The target is Translation initiation inhibitor, from leotiomyceta.
Target sequence: MSHLQYFTYKGFGERVQKDTHYSQAVRIGNIVKISGQCGWDRLTEEIPSDIGQQVDRVFDNVEHTLRQAGGSGWEQVYQIRLYAAPFDMEVTEHFIRNLRKYLPNHQPLLTGVGVAALYGGARLEVEVEAHLGE
Starting binder design: RRKPEITALGSRTAEFEFRGLRLRVTVSLMRLDSGDFVVRWEAKNVDDPDDPRMSSPLRSDFDADDYKPGGDVDAELRKAVDEVKAAVKERLR

Structure prediction before any mutation:
């Protein structure tokens, strides 16, 4: 048994934990780190072809993952890593739109990079770190 | 690779007003291949389907851990509507 607590979520999260041996989040004291989230539907595992819907799903998946680990969601995020295939205005416009919607009260650290490809033909993947306070 | 199967047990739609918006929420009680239950939901602005505040279409899901096989689907859906209304209002604050 690890001394750290790991978390997943029903649907996609539990399937990959069983099939590919990884979790969706880990808690380290007051910090939560998550595995990168793509725009998959957590239940059907399909990724929408519409880039706006895909980015919206990513933000919902990040929020869900943080809540599963005992956080309150995006409001506790202090660092964001964006991986995009390709890294372009189409992705970044929807990404920024969602940042403003989910993070109206703070502006966390952000690194964005282009990658050659993402699993399942995903256009983006987002990994975050959050501080739960106290 | 076989696609995950989900079974819809029922759904419920409700409309309400919040801060001058006419909102419609739809909730669906789903059973996963694992035997677990979740609620899938979406919300829309009735008068403006493309309202950026709703990120159209807005959808998510949450665990229905208290629902048991063969239970009262309508009661669970009524509970879920109330929970989703609260979640939508929080997102719109």
């Amino acid at each position: 048994m690890s001394h750290l607590q790991y978390f997943t979520y029903k649907g996609f999260g539990e399937r990959v934990q069983k099939d590919t041996h990884y979790s969706q989040a880990v808690r380290i004291g007051n910090i939560v780190k998550i595995s990168g989230q793509c725009g998959w539907d957590r239940l059907t595992e399909e990724i929408p072809s519409d880039i706006g819907q895909q980015v919206d799903r990513v933000f919902d998946n990040v929020e869900h993952t943080l809540r599963q680990a005992g956080g309150s969601g995006w409001e506790q995020v202090y660092q964001i890593r964006l991986y995009a295939a390709p890294f372009d205005m189409e992705v970044t416009e929807h990404f920024i739109r969602n940042l403003r919607k989910y993070l109206p009260n703070h502006q966390p650290l952000l690194t964005g990079v282009g990658v050659a490809a993402l699993y399942g033909g995903a256009r983006l993947e987002v990994e975050v770190e959050a501080h739960l306070g106290e | 690779r076989r696609k995950p199967e989900i079974t819809a047990l029922g759904s419920r739609t409700a409309e309400f007003e919040f801060r001058g918006l006419r909102l419609r929420v739809t909730v669906s009680l789903m059973r996963l291949d694992s035997g677990d239950f979740v609620v899938r939901w979406e919300a829309k602005n009735v008068d403006d389907p493309d309202d950026p505040r709703m990120s159209s279409p807005l959808r998510s899901d949450f665990d229905a851990d208290d629902y048991k096989p063969g239970g009262d689907v309508d009661a669970e859906l009524r509970k879920a509507v109330d929970e989703v209304k609260a979640a939508v209002k929080e997102r719109l604050r």
All the structures and outcomes that follow are computed, with binding effects judged from modelled complexes and not measured in an experiment.

Assessed with P52I, the binder is predicted to perform much like the working design, which at this point is the starting design. Position 52 lies in the binder's first helix, where P52 has no steady contact with the target. I52 comes only lightly near the target's R97, while the neighbouring binder residue S55 gains a hydrogen bond to the target's D56. An isoleucine beside a charged arginine probably has little to gain. The substitution is not carried forward.

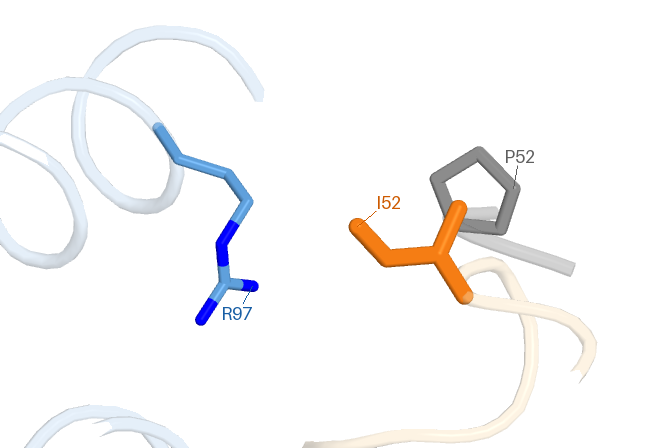
Close-up of P52I near the target's R97, with the old side chain in gray, the new one in orange and the target in blue. Only one of the repeated predictions is pictured each time, with dashes for its possible hydrogen bonds; some don't hold up in repeat predictions, and the text doesn't count them.

Predicted binding strength for the I6T variant seems level with that of the working design. I6 sits on the binder's first strand and rests against the target's L43 and T44. T6 is smaller and more polar, and keeps only a faint contact with L43. The thinner contact costs nothing noticeable in the prediction, which suggests that this edge of the hydrophobic patch is not critical. The working design stays as it was.

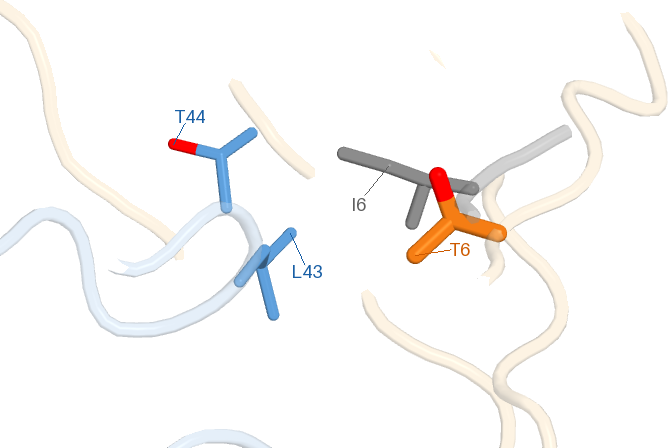
Close-up of I6T beside the target's L43 and T44.

With V38E, the overall complex is predicted to be far more loosely bound. V38 is on the third strand, its side chain against the target's L43. For E38 the model finds no dependable placement, so its new contacts cannot be read. The likely reason is polarity: a charged carboxylate is a poor partner for a leucine that had been covered by a hydrophobic valine. V38 is kept.

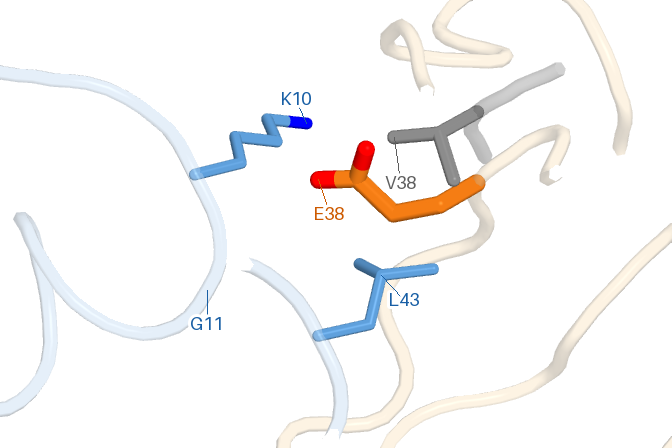
Close-up of V38E with the target's K10, G11 and L43.

If the binder takes on I6L/R40Y/S60N, its engagement with the target is predicted to be severely impaired. In the working design, I6 lies against the target's L43 and T44, R40 forms a salt bridge with D41 while also covering L43, and S60 hydrogen-bonds to R42 and D60. The variant's complex is not modelled dependably, so the fate of these contacts is unknown. R40Y does remove the positive charge that faces D41, a plausible cost, but the three substitutions cannot be separated. None is retained.

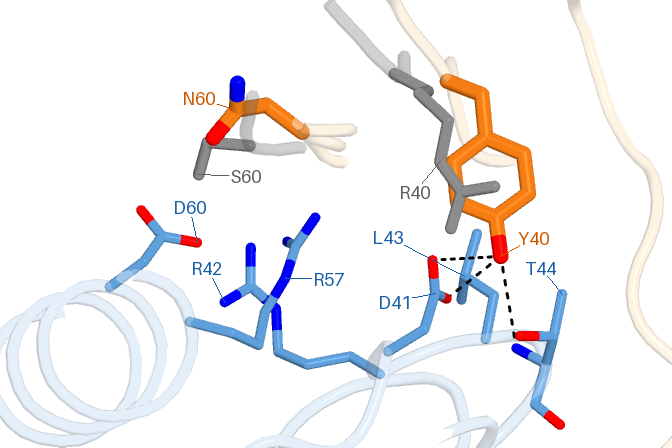
Close-up of R40Y and S60N among the target's D41, R42, L43, T44, R57 and D60.

Assessed with R53E, the binder is predicted to outperform the working design. The substitution reverses a charge in the first helix, yet neither R53 nor E53 makes a steady contact with the target. The one gain noted is at a distance, where the binder's R91, on the second helix, now hydrogen-bonds to the target's Y102. That bond may contribute, but the contacts do not show how a change at position 53 brings it about. R53E is carried forward and becomes part of the working design.

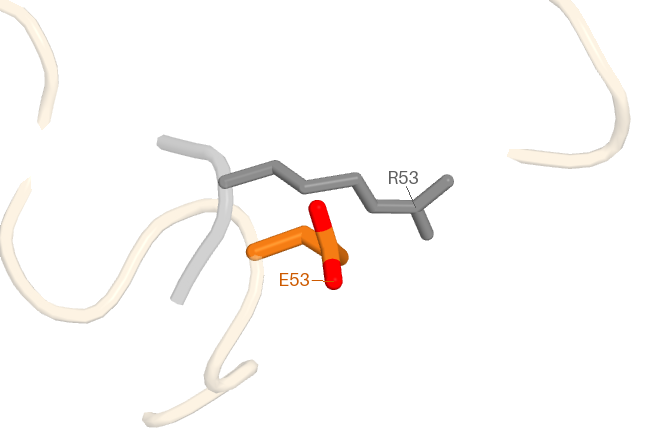
Close-up of R53E, with no target residue close enough to be drawn.

Predicted binding strength for the T7K/R40Y/S60N variant seems far lower than for the working design. Position 7, on the first strand, has no steady target contact before or after. Y40 replaces the salt bridge to the target's D41 with a hydrogen bond and still covers L43, while N60 keeps the hydrogen bonds of S60 to R42 and D60. Elsewhere, the binder's P4 loses its contact with T44, L32 its contact with L43, and R91 its hydrogen bond to Y102. Trading a charged pair for a neutral one at position 40 may weaken the complex, though the combination hides each share. The working design keeps T7, R40 and S60.

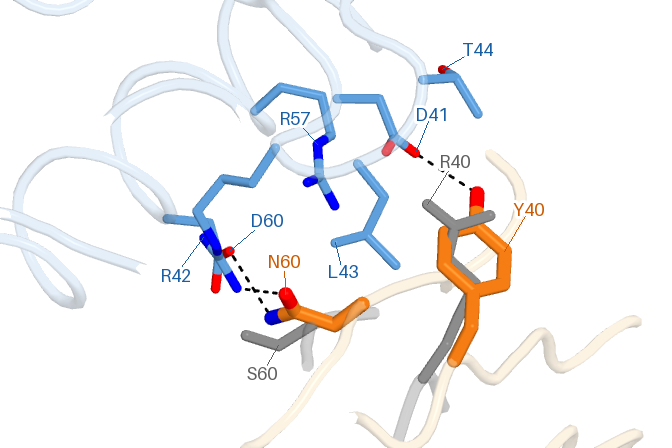
Close-up of R40Y and S60N near the target's D41, R42, L43, T44, R57 and D60.

With P4V/R40F/R91S, the overall complex is predicted to be much more loosely bound. P4, in a loop near the start of the binder, rests on the target's T44 and E45; V4 moves to G11 instead. F40 gives up the salt bridge to D41 and is left with only slight contact there and at L43. S91 exchanges the hydrogen bond to Y102 for one to K101. Phenylalanine cannot answer the charge of D41, which is probably part of the loss, but the other two substitutions may share in it. New contacts from the binder's K3 to E45 and from the backbone of R59 to R57 do not compensate. All three substitutions are dropped.

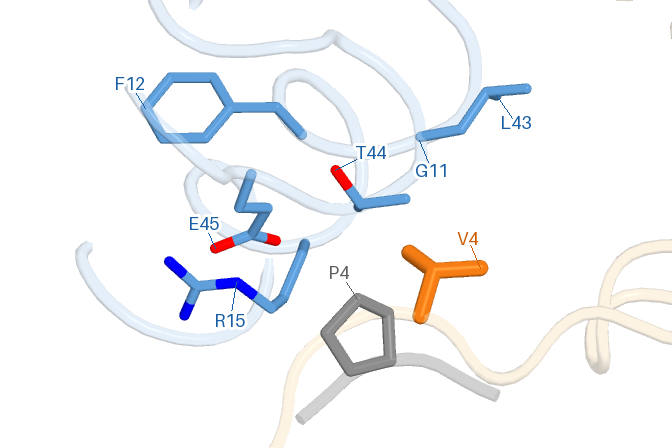
Close-up of P4V with the target's G11, F12, R15, L43, T44 and E45.

If the binder takes on D36E/V38W/R91I, its engagement with the target is predicted to be badly impaired. D36 and V38 share the third strand: the first lies against the target's K10 with E14 close by, the second against L43. R91 hydrogen-bonds to Y102, with the like charge of K101 nearby. No reliable placement emerges for the new side chains. Tryptophan is far bulkier than valine and may not fit over L43, but this is only one candidate among three. The working design is unchanged.

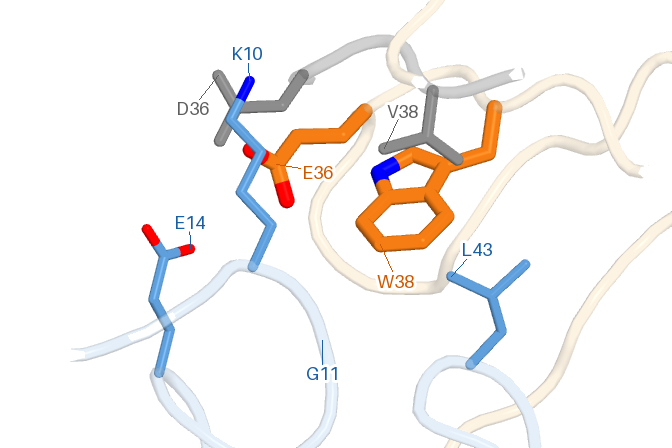
Close-up of D36E and V38W with the target's K10, G11, E14 and L43.

Assessed with D36S, the binder is predicted to perform about as well as the working design. The shorter, neutral S36 still touches the target's K10, and the like-charge approach of D36 to E14 disappears. Losing a negative charge near K10 and relieving one near E14 may roughly cancel, which would fit the even result. D36 stays in place.

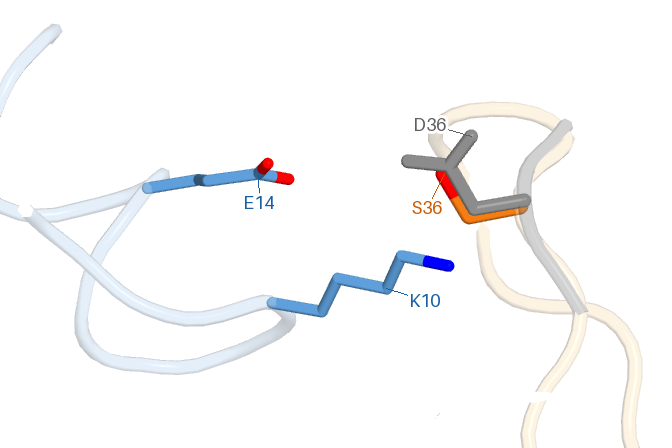
Close-up of D36S between the target's K10 and E14.

Predicted binding strength for the I6V/D33E/D51F variant seems level with that of the working design. V6 settles against the target's L43, where I6 had made only light contact with L43 and T44. Positions 33 and 51 are in loops and have no steady target contact in either version. Several contacts appear elsewhere: the binder's K3 forms a salt bridge with E46, M30 covers part of L43, and the backbone of R59 hydrogen-bonds to R57. Why these additions bring no predicted gain is not evident from the contacts. None of the three substitutions is kept.

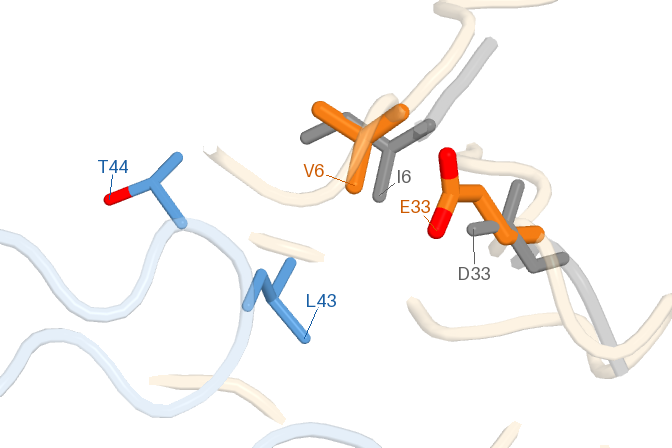
Close-up of I6V and D33E near the target's L43 and T44.

With F37R/S56Y/D61N, the overall complex is predicted to be far more loosely bound. F37, on the third strand, touches the target's K10 only lightly, and R37 finds no steady partner. In the first helix, S56 gives up a hydrogen bond to D56, and Y56 lies against K101 instead. On the fourth strand, D61 loses its salt bridge with R42, since N61 is neutral, and rests on L43. The binder's D65 also loses its salt bridge with K10. Losing charge pairs with the target's basic residues is a reasonable explanation, but no single substitution can be held responsible. The working design retains all three original residues.

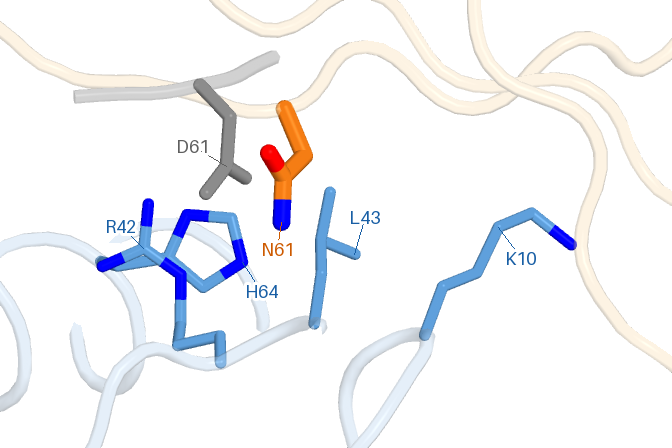
Close-up of D61N with the target's K10, R42, L43 and H64.

If the binder takes on R40K, its engagement with the target is predicted to be impaired, plainly though not drastically. This is position 40 tested alone. K40 keeps both the salt bridge with the target's D41 and the contact with L43, so the listed contacts do not account for the drop. Arginine's larger, flatter charged group may simply suit the site better than lysine's amine. R40 remains.

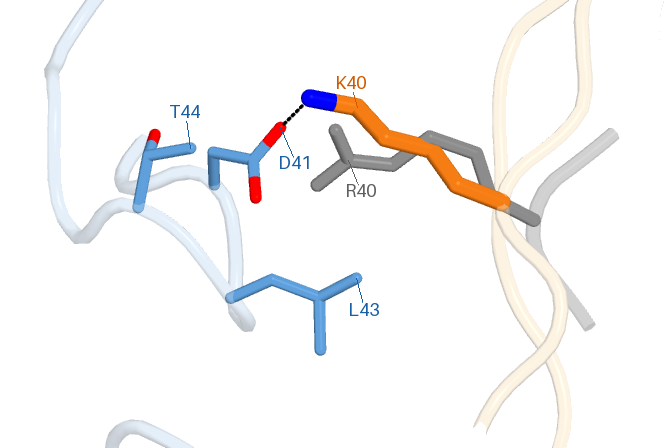
Close-up of R40K with the target's D41, L43 and T44.

Assessed with S60P/D61E/R91L, the binder is predicted to underperform the working design by a wide margin. P60 is left with slight contact where S60 had hydrogen-bonded to the target's R42 and D60. E61 preserves the salt bridge with R42 and adds contact with L43, while L91 loses the hydrogen bond to Y102. The binder also shifts its position on the target, so old and new contacts are not strictly comparable. Proline's side chain cannot hydrogen-bond as serine's can, a likely but unisolated cost. The substitutions are not adopted.

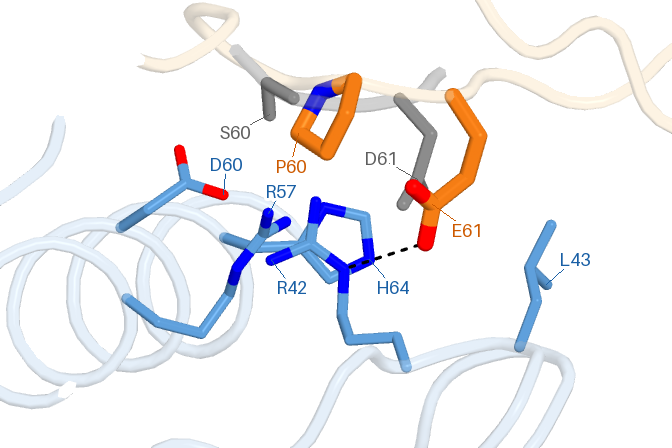
Close-up of D61E and S60P near the target's R42, L43, R57, D60 and H64.

Predicted binding strength for the D63R variant seems far lower than for the working design. D63 lies on the fourth strand against the target's K10. No trustworthy placement is found for R63, so its actual neighbours are uncertain. The probable problem is charge, because the substitution puts a positive side chain where a negative one had faced a lysine. D63 is kept.

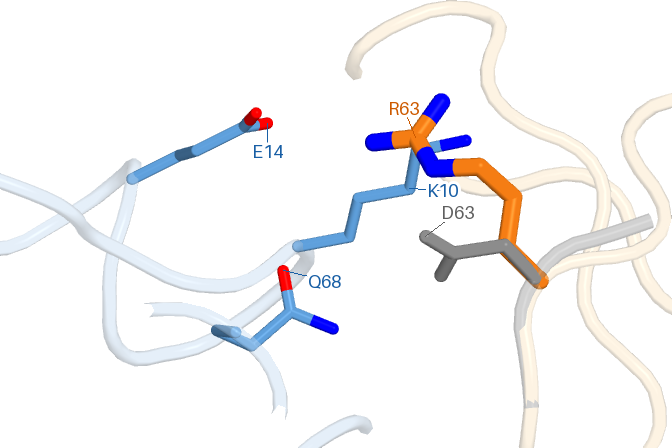
Close-up of D63R, the variant laid onto the earlier design's pose, with the target's K10, E14 and Q68.

With I6Q/R40Y/R91E, the overall complex is predicted to be much more loosely bound. Q6 keeps the light contact of I6 with the target's L43 and T44. Y40 again hydrogen-bonds to D41 and covers L43 without a salt bridge. E91 gains a salt bridge with K101 in place of the hydrogen bond to Y102. The binder's V38 also reaches K10, the backbone of F37 hydrogen-bonds to K10 and that of R59 to R57, while P4 loses T44. The missing charge at position 40 may outweigh these gains, though the substitutions remain entangled. The working design does not change.

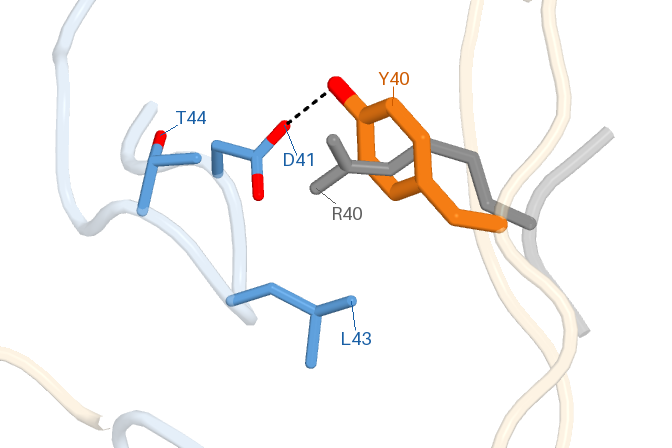
Close-up of R40Y with the target's D41, L43 and T44.

If the binder takes on P52I/M54V/Y67F, its engagement with the target is predicted to be enhanced. I52 comes lightly near the target's D50 and Q53, whereas positions 54, in the first helix, and 67, in a loop, have no steady target contact in either form. The backbones of the binder's S56 and R59 both gain hydrogen bonds to R57. R91 loses its bond to Y102 and comes near the like charge of R57. The added backbone bonds may help, but which substitution matters is unresolved; P52I alone had made no clear difference in the starting design. All three join R53E in the working design.

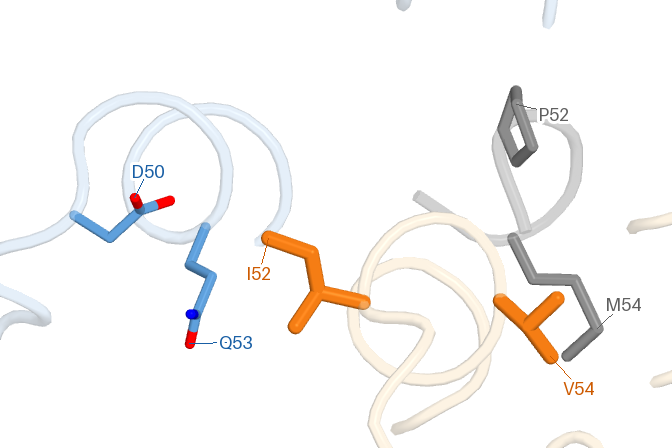
Close-up of P52I and M54V by the target's D50 and Q53, with the old binder laid onto the new pose.

Assessed with D48N, the binder is predicted to fall far short of the working design. Position 48 is in a loop, and neither D48 nor N48 has a steady target contact. The losses lie elsewhere: the backbone hydrogen bonds from the binder's S56 and R59 to the target's R57, and from D61 to R42, all vanish. Their loss fits a weaker complex, but the contacts do not reveal why removing this distant negative charge would cause it. D48 stays.

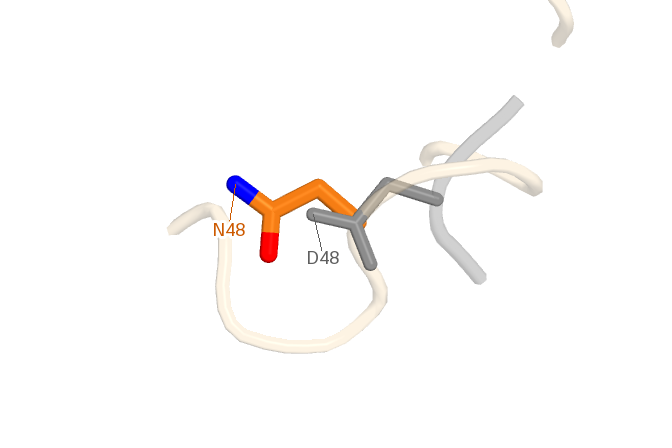
Close-up of D48N, with no target residue close enough to be drawn.

The best design overall is therefore the one carrying P52I/R53E/M54V/Y67F, predicted to bind far better than the starting design.
Final binder design: RRKPEITALGSRTAEFEFRGLRLRVTVSLMRLDSGDFVVRWEAKNVDDPDDIEVSSPLRSDFDADDFKPGGDVDAELRKAVDEVKAAVKERLR

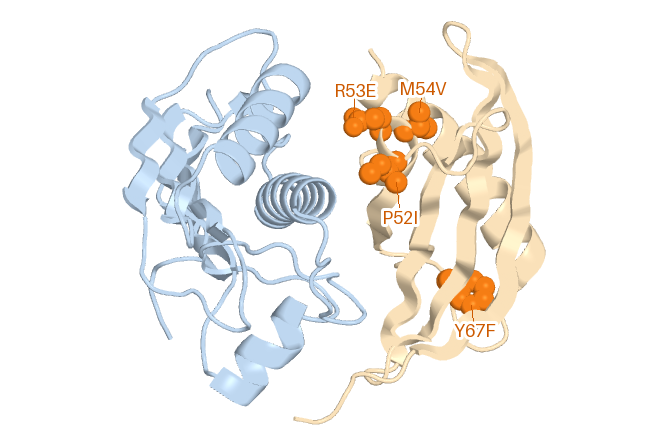
The whole final complex, with the target in pale blue, the binder in pale orange and the side chains that differ from the start as orange spheres.

The predictions favor a binder that covers the target's L43 with a modest hydrophobic side chain and surrounds it with matched charges. V38 is central: glutamate alone is strongly disfavored there, and tryptophan appears only in a failing combination. Position 6 is more forgiving, accepting threonine alone and valine alongside other changes. Arginine is favored at position 40, opposite D41; lysine alone is worse, and tyrosine and phenylalanine occur only in variants that fare far worse.

Facing the target's basic K10 and R42, the binder does best with acidic side chains. D63 should not become arginine, and D61 pairs with R42, though its replacements were tested only in company. D36 is less demanding, since serine does as well. At position 60, a small side chain able to hydrogen-bond to R42 and D60 looks sensible, with proline a doubtful choice. Replacements of P4 and R91 also fail only in combinations, so their own importance stays open.

Residues without direct contact still deserve care: R53E is favored and D48N strongly disfavored, for reasons the contacts do not settle. Above all, the predictions advise against placing a charge over L43 or a positive charge against K10, and against giving up the arginine that faces D41.